Designing a minibinder against U21-hexatoxin-Hi1a

How can a helical protein grip a surface that mixes greasy side chains with exposed strand backbone? The first kind of surface calls for nonpolar cover, while the second needs hydrogen bonds to replace the water it loses. That was the problem posed to a 90-residue minibinder by U21-hexatoxin-Hi1a, from the spider Hadronyche infensa. Every structure and outcome here was computed, and none was measured in an assay.

The target sequence was: NRWNLGYGIPHKQVKLPNGQLCKEPGDSCSKRDECCKADDQKTYSSGCAQTWSAMEGGFVRECYICAVESSMC

The binder began as: SLLRRIIKITARIALIIIKIVRKIKKAKGQLTKRVEKLLKRMEDFAYALIRVVSGEASSEDPILANMSDDELGFNARRIIQQIIYVDNNN

The two are predicted to dock like this:
Amino acid sequence: NRWNLGYGIPHKQVKLPNGQLCKEPGDSCSKRDECCKADDQKTYSSGCAQTWSAMEGGFVRECYICAVESSMC
Amino acid sequence: SLLRRIIKITARIALIIIKIVRKIKKAKGQLTKRVEKLLKRMEDFAYALIRVVSGEASSEDPILANMSDDELGFNARRIIQQIIYVDNNN
């Protein structure tokens, strides 16, 4: 279920208040707060979105990181 | 709306890219059953996006039919990312 949704964009896995590590781009999520953030949050935005997946043949909610100014985000 | 027109154009571009990728994969002997299945799913979804933004949402997946314009735009861009993944992998 992995897609290149922000691979290569610098980020750190940090421990969340619930004790779990933040979720990587492409990981399942319910809320934005679960997802890892980019090191450069001015340039890159992160979130959790309902995303159609060809591999899954349907919709999944997954974490993403993308450039704020990119038309692709 | 302007956003819906952009979504439609994005989906049509995705369809063109899918055609090109299919041709290249076939020429290289890499158009496996799995690759064709993924390309077909992306094609079907691109057409579904076009139908939704053209006001023909009633017969579509309820998740898609009820998406906001921002969500539709996000998913249109995500098709292109997935095509590139299939092109670079299997």
């Amino acid at each position: 279920n992995r897609w290149n949704l922000g691979y290569g964009i610098p980020h750190k896995q940090v421990k969340l208040p619930n004790g779990q590590l933040c979720k990587e781009p492409g990981d399942s999520c319910s809320k934005r707060d679960e997802c890892c953030k980019a090191d450069d949050q001015k340039t890159y935005s992160s979130g959790c979105a309902q995303t159609w997946s060809a591999m899954e043949g349907g919709f999944v909610r997954e974490c993403y990181i993308c450039a704020v100014e990119s038309s692709m985000c | 709306s302007l956003l819906r027109r952009i979504i439609k154009i994005t989906a049509r571009i995705a369809l063109i890219i899918i055609k090109i990728v299919r041709k290249i994969k076939k020429a290289k002997g890499q158009l496996t059953k799995r690759v064709e299945k993924l390309l077909k799913r992306m094609e079907d979804f691109a057409y579904a996006l076009i139908r939704v933004v053209s006001g023909e949402a009633s017969s579509e997946d309820p998740i898609l039919a009820n998406m906001s314009d921002d969500e539709l735009g996000f998913n249109a861009r995500r098709i292109i990312q997935q095509i590139i993944y299939v092109d670079n992998n299997n």

Each round mutated the best binder so far, called the parent. Round one tried I63E, at an isoleucine resting on the target's Gln50 and Phe59. Binding-wise, the variant was predicted to be unchanged, and the parent stayed. Glutamate still reached Phe59, suggesting that this contact did not require a fully nonpolar residue.

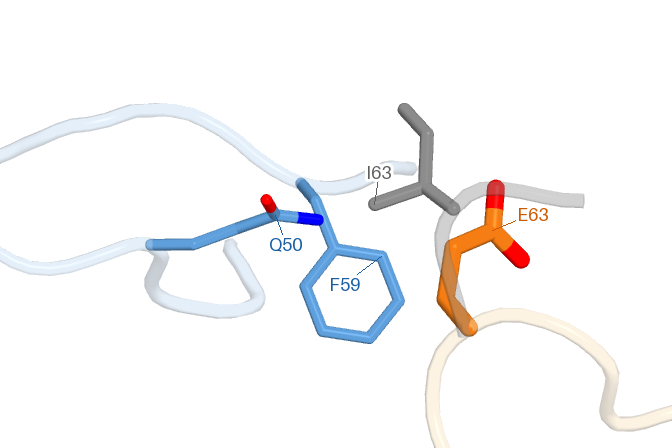
I63E beside target Gln50 and Phe59, with the old side chain gray, the new one orange and target residues blue. Dashes in these pictures mark polar contacts in a single prediction; the text goes by what most predictions agree on, which may be fewer bonds.

Round two brought F74L+R77K. Binder Phe74 lay against target Ala49, Thr51 and Tyr64, while Arg77 touched target Met72 and hydrogen-bonded to the backbone of Ser71 and Cys73. Here the pair slightly raised predicted binding and was kept. The leucine met target Thr51 and Cys73, and the lysine made only glancing contact, which hardly explained the gain.

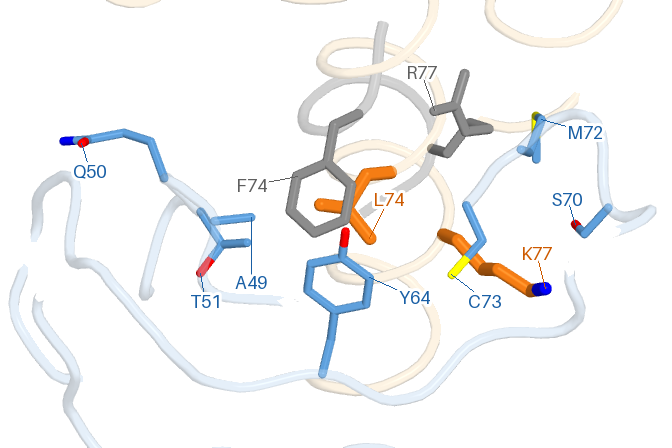
F74L+R77K among target Ala49, Thr51, Tyr64, Met72 and Cys73.

In L3T+F45V, the leucine had touched target Ser71, and the phenylalanine target Trp52 and Phe59. The model said the interface was about as strong, so the parent stood. Threonine grazed Ser71 and valine kept only Trp52, so the ring seemed dispensable in this setting.

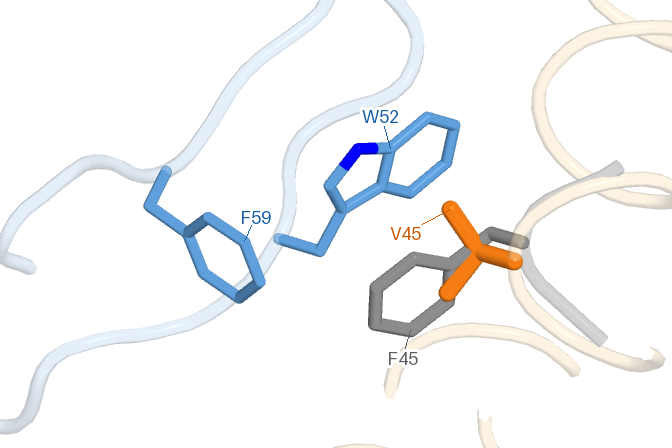
F45V with target Trp52 and Phe59.

Next, G73M+K77Y replaced a glycine that skimmed target Met72 and a lysine that skimmed Met72 and Cys73. It left the predicted hold looser and was dropped. The binder shifted, with both new residues on target Trp3 and the tyrosine also on Asn4. The added bulk may not have fitted the original pose.

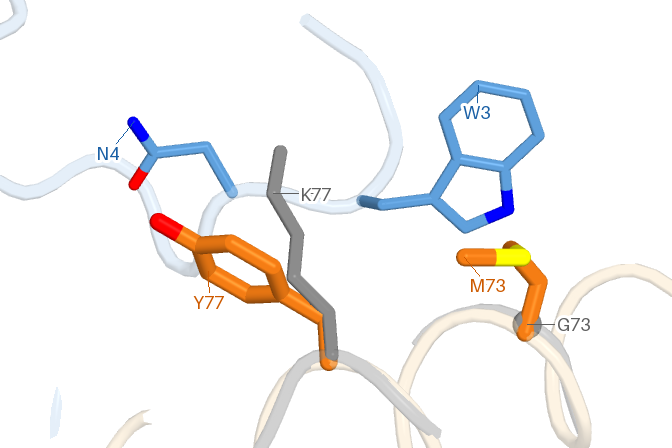
G73M+K77Y near target Trp3 and Asn4, with the old binder laid onto the new pose.

Round five made D61L, at a loop aspartate lying against target Phe59. The complex was expected to form as readily as before, and the parent remained. Leucine touched the same ring, so extra hydrophobicity apparently bought nothing there.

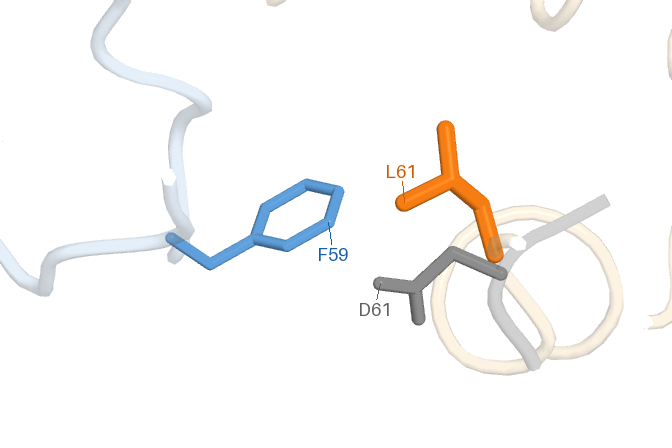
D61L beside target Phe59.

I79L then altered an isoleucine in the binder's fourth helix that leaned on target Trp52. Predicted binding improved, and this became the parent. Leucine only brushed Trp52, so added contact was not the explanation. Lacking isoleucine's branch next to the backbone, it may have suited the helix better.

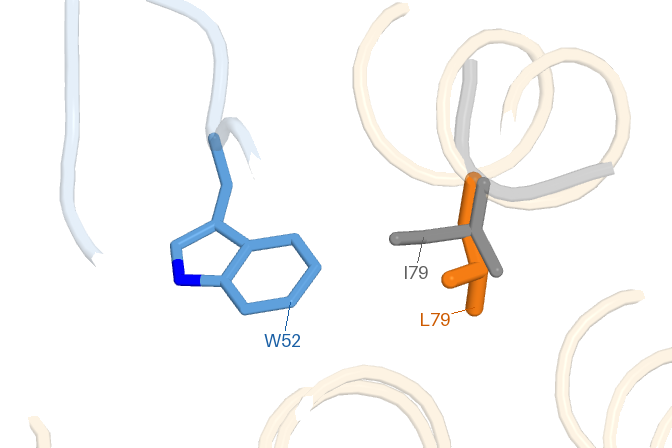
I79L beside target Trp52.

Round seven tried I63E+Q81N. Binder Ile63 touched target Phe59, while Gln81 touched target Leu5 and hydrogen-bonded to the backbone of Asn4. Here the pair lowered computed binding and was discarded. The Phe59 and Leu5 contacts survived at these positions, but the hydrogen bond did not. Since I63E alone had been neutral, asparagine's shorter reach was the likelier cause.

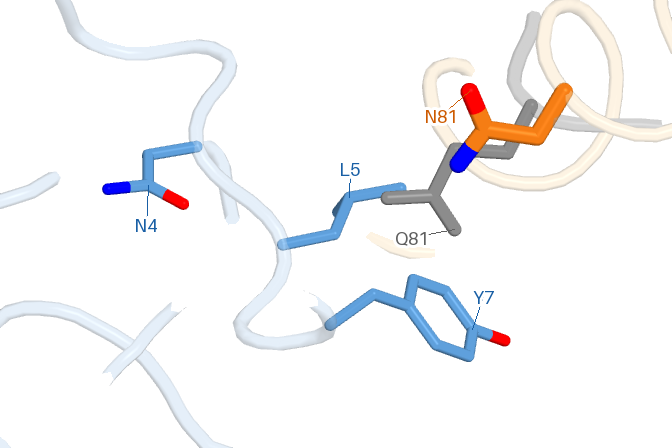
Q81N with target Asn4, Leu5 and Tyr7.

L74F restored the original ring where leucine now met target Thr51 and Tyr64. The model said it weakened the interface, so leucine stayed. Phenylalanine added contact with target Ala49 and a backbone hydrogen bond to Met72, but binder Arg78 lost its salt bridge to target Glu62. The larger residue may have cost its neighbor more than it gained.

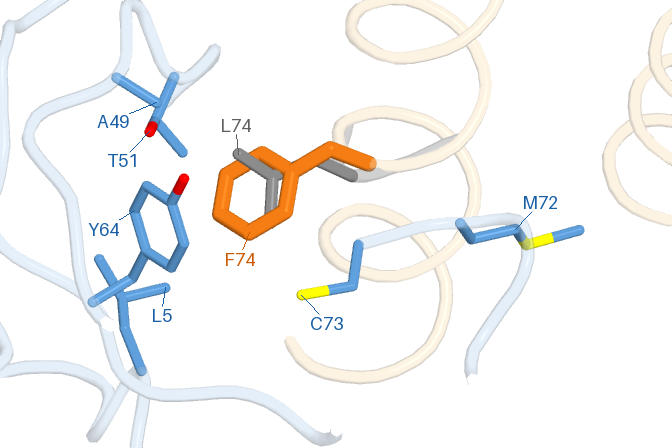
L74F among target Ala49, Thr51, Tyr64 and Met72.

N75Y changed an asparagine that sat on target Thr51 and hydrogen-bonded to the strand backbone at Gln50 and Trp52. It left the predicted hold far looser and was rejected. Tyrosine bonded to Gln50 and reached target Phe59, but the Trp52 bond vanished, as did the salt bridge to Glu62. Asparagine's small amide, both donor and acceptor, probably matched this backbone as a bulky phenol could not.

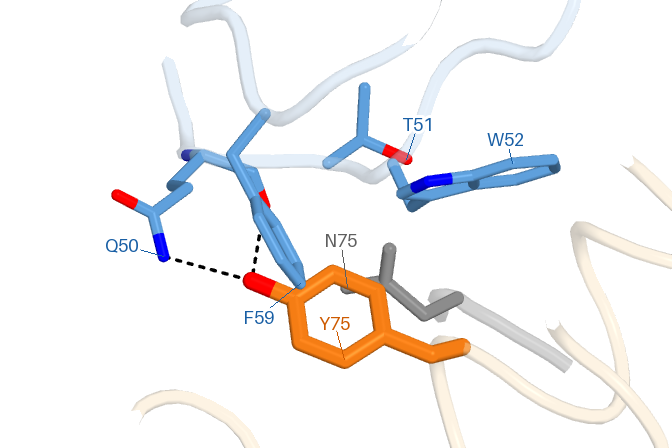
N75Y with target Gln50, Thr51, Trp52 and Phe59.

Round ten put G73W at the glycine skimming target Met72. The complex was expected to form less readily, and glycine stayed. Tryptophan merely grazed target Ser71. Taken with round four, this suggested that there was no useful pocket for a large residue.

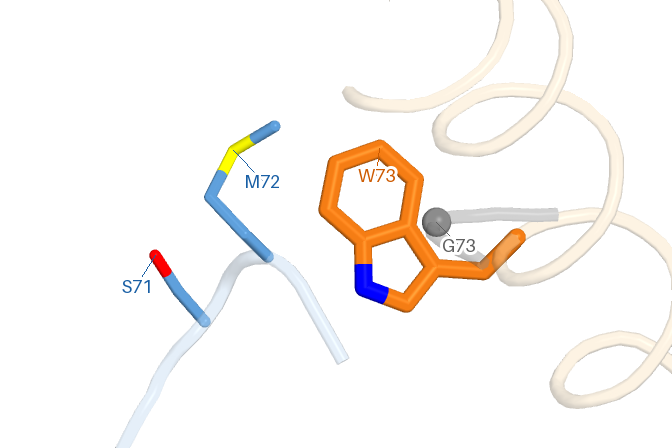
G73W near target Ser71 and Met72.

Then came R78K+Q81K. Both old residues touched target Leu5, with the arginine bridging to Glu62 and the glutamine bonding to the Asn4 backbone. In predicted binding the variant was improved, and both mutations were carried forward. Binder Lys78 kept the salt bridge and added a hydrogen bond to target Thr51, while Lys81 lay against target Trp3 and Leu5. Lysine's flexible carbon chain and charged tip plausibly suited this mixed patch, though neither mutation was tested alone.

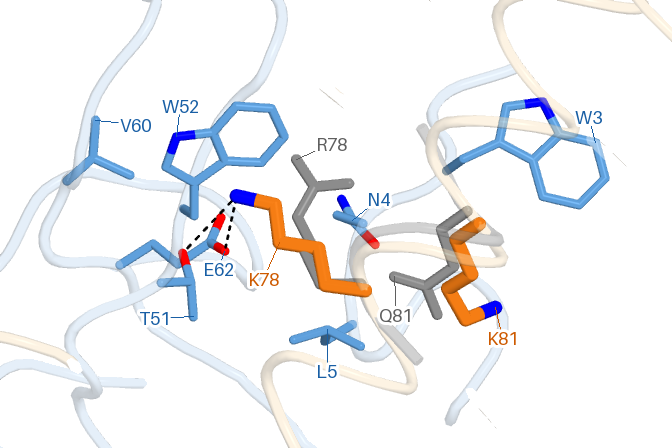
R78K+Q81K among target Trp3, Asn4, Leu5, Thr51 and Glu62.

I63E+K78S changed the isoleucine on target Phe59 and the lysine spanning target Leu5, Thr51 and Glu62. Here modelled binding fell, and the parent stood. Glutamate still met Phe59, but serine retained only Leu5. Losing the salt bridge and hydrogen bond was the probable cost.

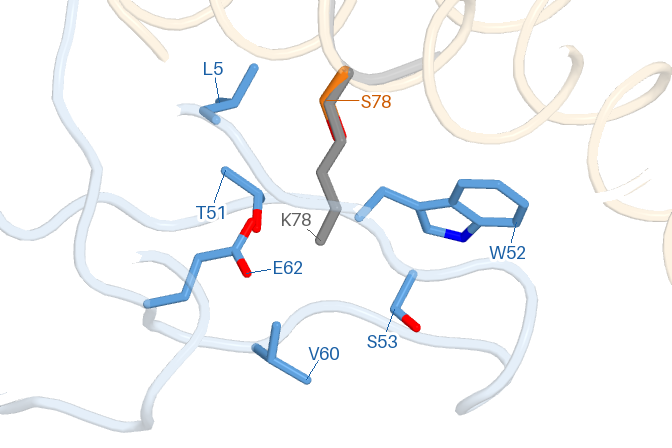
K78S with target Leu5, Thr51 and Glu62.

R12K+I63E paired that same mutation beside target Phe59 with one at a first-helix arginine that had no lasting target contact. The model said the interface held about as well, and neither was adopted. Lysine likewise found no steady partner and glutamate kept Phe59, again suggesting a tolerant position.

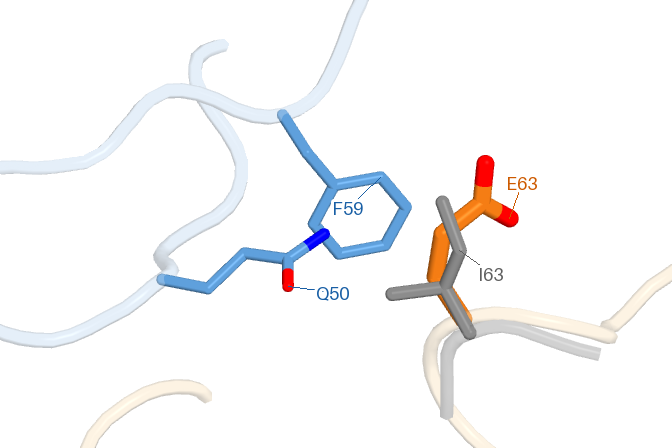
I63E with target Gln50 and Phe59.

Round fourteen tried N66S+K77M, at an asparagine without a regular target partner and a lysine now touching target Leu5. The predicted hold became slightly tighter, making this the parent. Serine stayed out of the interface, while methionine spanned target Leu5 and Met72. A flexible nonpolar chain between two greasy residues was a plausible reason, though the serine may also have contributed.

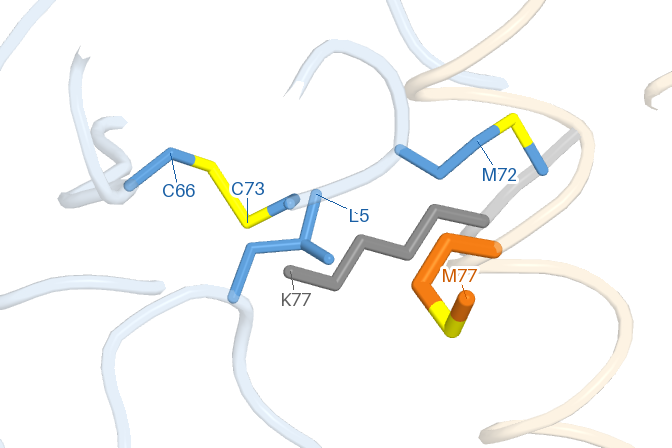
K77M among target Leu5, Cys66, Met72 and Cys73.

R34F+Y85L replaced an arginine on target Met55 and a tyrosine on target Trp3. The complex was expected to form far less readily, and the pair was dropped. The binder could not be placed reliably, so no contacts were available to explain the loss or divide the blame.

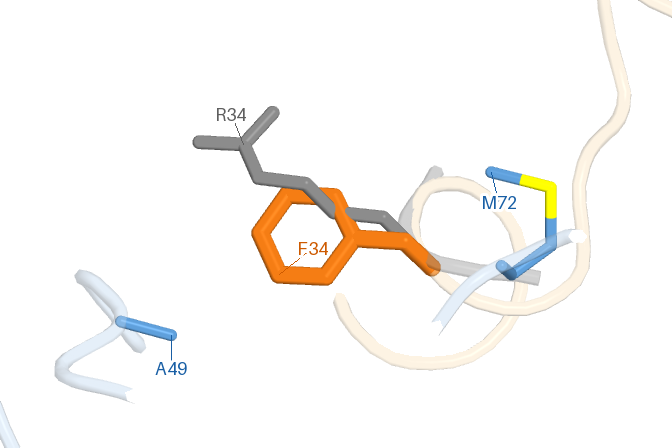
R34F with target Ala49 and Met72, the old binder laid onto the new pose.

L79F revisited the leucine that brushed target Trp52. Binding-wise, the prediction was unchanged, and leucine remained. Phenylalanine made fuller contact with Trp52, as isoleucine once had. That fitted the idea that avoiding a branch near the backbone mattered more than touching this ring.

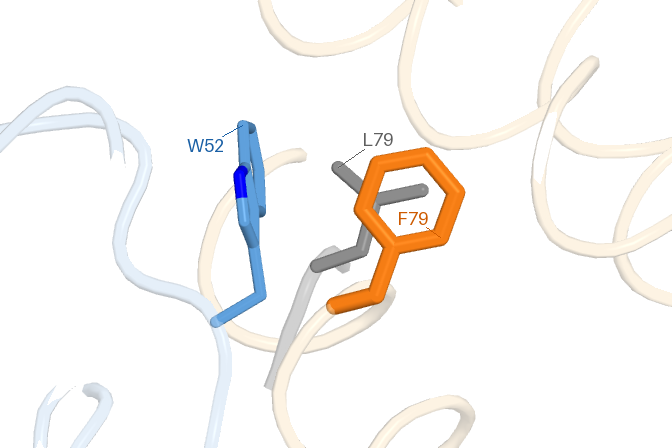
L79F beside target Trp52.

In L38Y+R41V, the leucine had covered target Ala54 and Met55, and the arginine had met target Trp52 and Gly57 while bonding to the Ala54 backbone. Here computed binding held steady, and the parent stayed. Tyrosine kept leucine's partners, and valine lay on Trp52 and Ala54. Nonpolar contact may have offset the lost hydrogen bond.

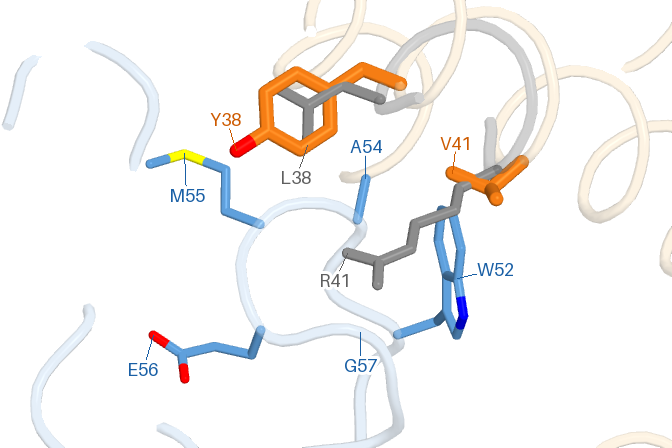
L38Y+R41V with target Trp52, Ala54, Met55 and Gly57.

F45L+Q82I changed the ring on target Trp52 and Phe59, and a glutamine hydrogen-bonded to the target backbone at Trp52 and Ala54. The model said the interface weakened, and the pair was set aside. Leucine kept only Trp52, and isoleucine scarcely reached either of glutamine's partners. Since a smaller residue at position 45 had been tolerated earlier, the lost amide was the stronger suspect.

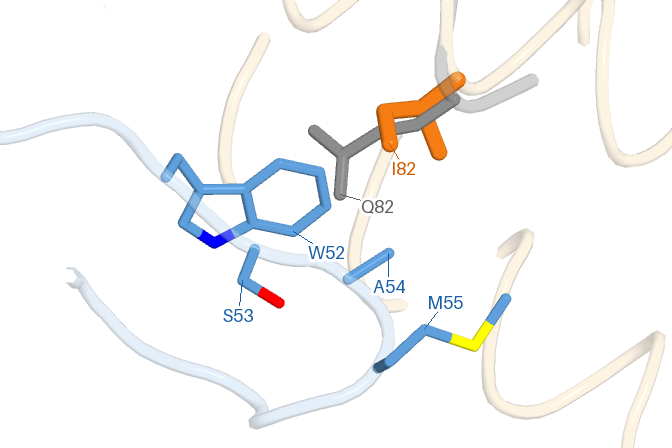
Q82I beside target Trp52, Ser53, Ala54 and Met55.

F45V+M77L altered that same phenylalanine and the methionine spanning target Leu5 and Met72. It left the predicted hold far looser and was not kept. Valine lost target Phe59 and leucine lost Leu5, while binder Met42 came away from target Trp52. Given round three, leucine may have fitted poorly at position 77, or the ring may have mattered more in this parent.

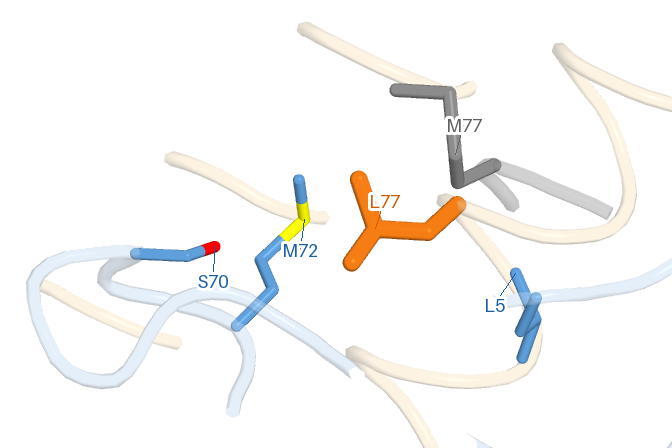
M77L with target Leu5, Ser70 and Met72.

The best design was therefore the parent from round fourteen, carrying N66S+F74L+R77M+R78K+I79L+Q81K relative to the start. It was predicted to bind far better than the starting binder, with a confidently modelled interface.

Its sequence was: SLLRRIIKITARIALIIIKIVRKIKKAKGQLTKRVEKLLKRMEDFAYALIRVVSGEASSEDPILASMSDDELGLNAMKLIKQIIYVDNNN

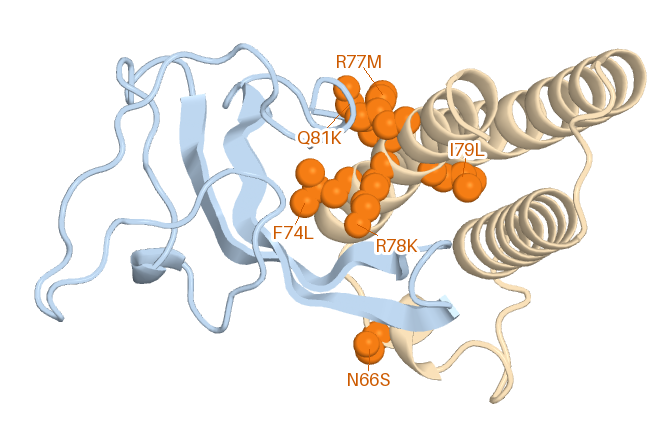
The final complex, with the target pale blue, the binder pale orange and side chains that differ from the start as orange spheres.

So what did this target want? The predictions favored a fourth helix presenting amides, Asn75 and Gln82, to the target backbone at Gln50, Trp52 and Ala54. They favored a long positive residue at binder position 78 for target Glu62, best seen as Lys78 together with Lys81. Around these, they preferred leucine to phenylalanine at 74, leucine or phenylalanine to isoleucine at 79 and, more tentatively, methionine at 77. Binder Met42 and Phe45 covered target Trp52, while binder Ile84 and Tyr85 covered target Trp3.

Binder positions 61 and 63 tolerated the changes tried, as did 38 and 41 together. The predictions argued against bulk at 73 or 75 and, less cleanly because the mutations came in pairs, against shortening 78 or 81, removing the amide at 82, or making R34F+Y85L or F45V+M77L. Overall, they favored keeping the polar contacts with the target's strands and fitting nonpolar side chains around them without crowding.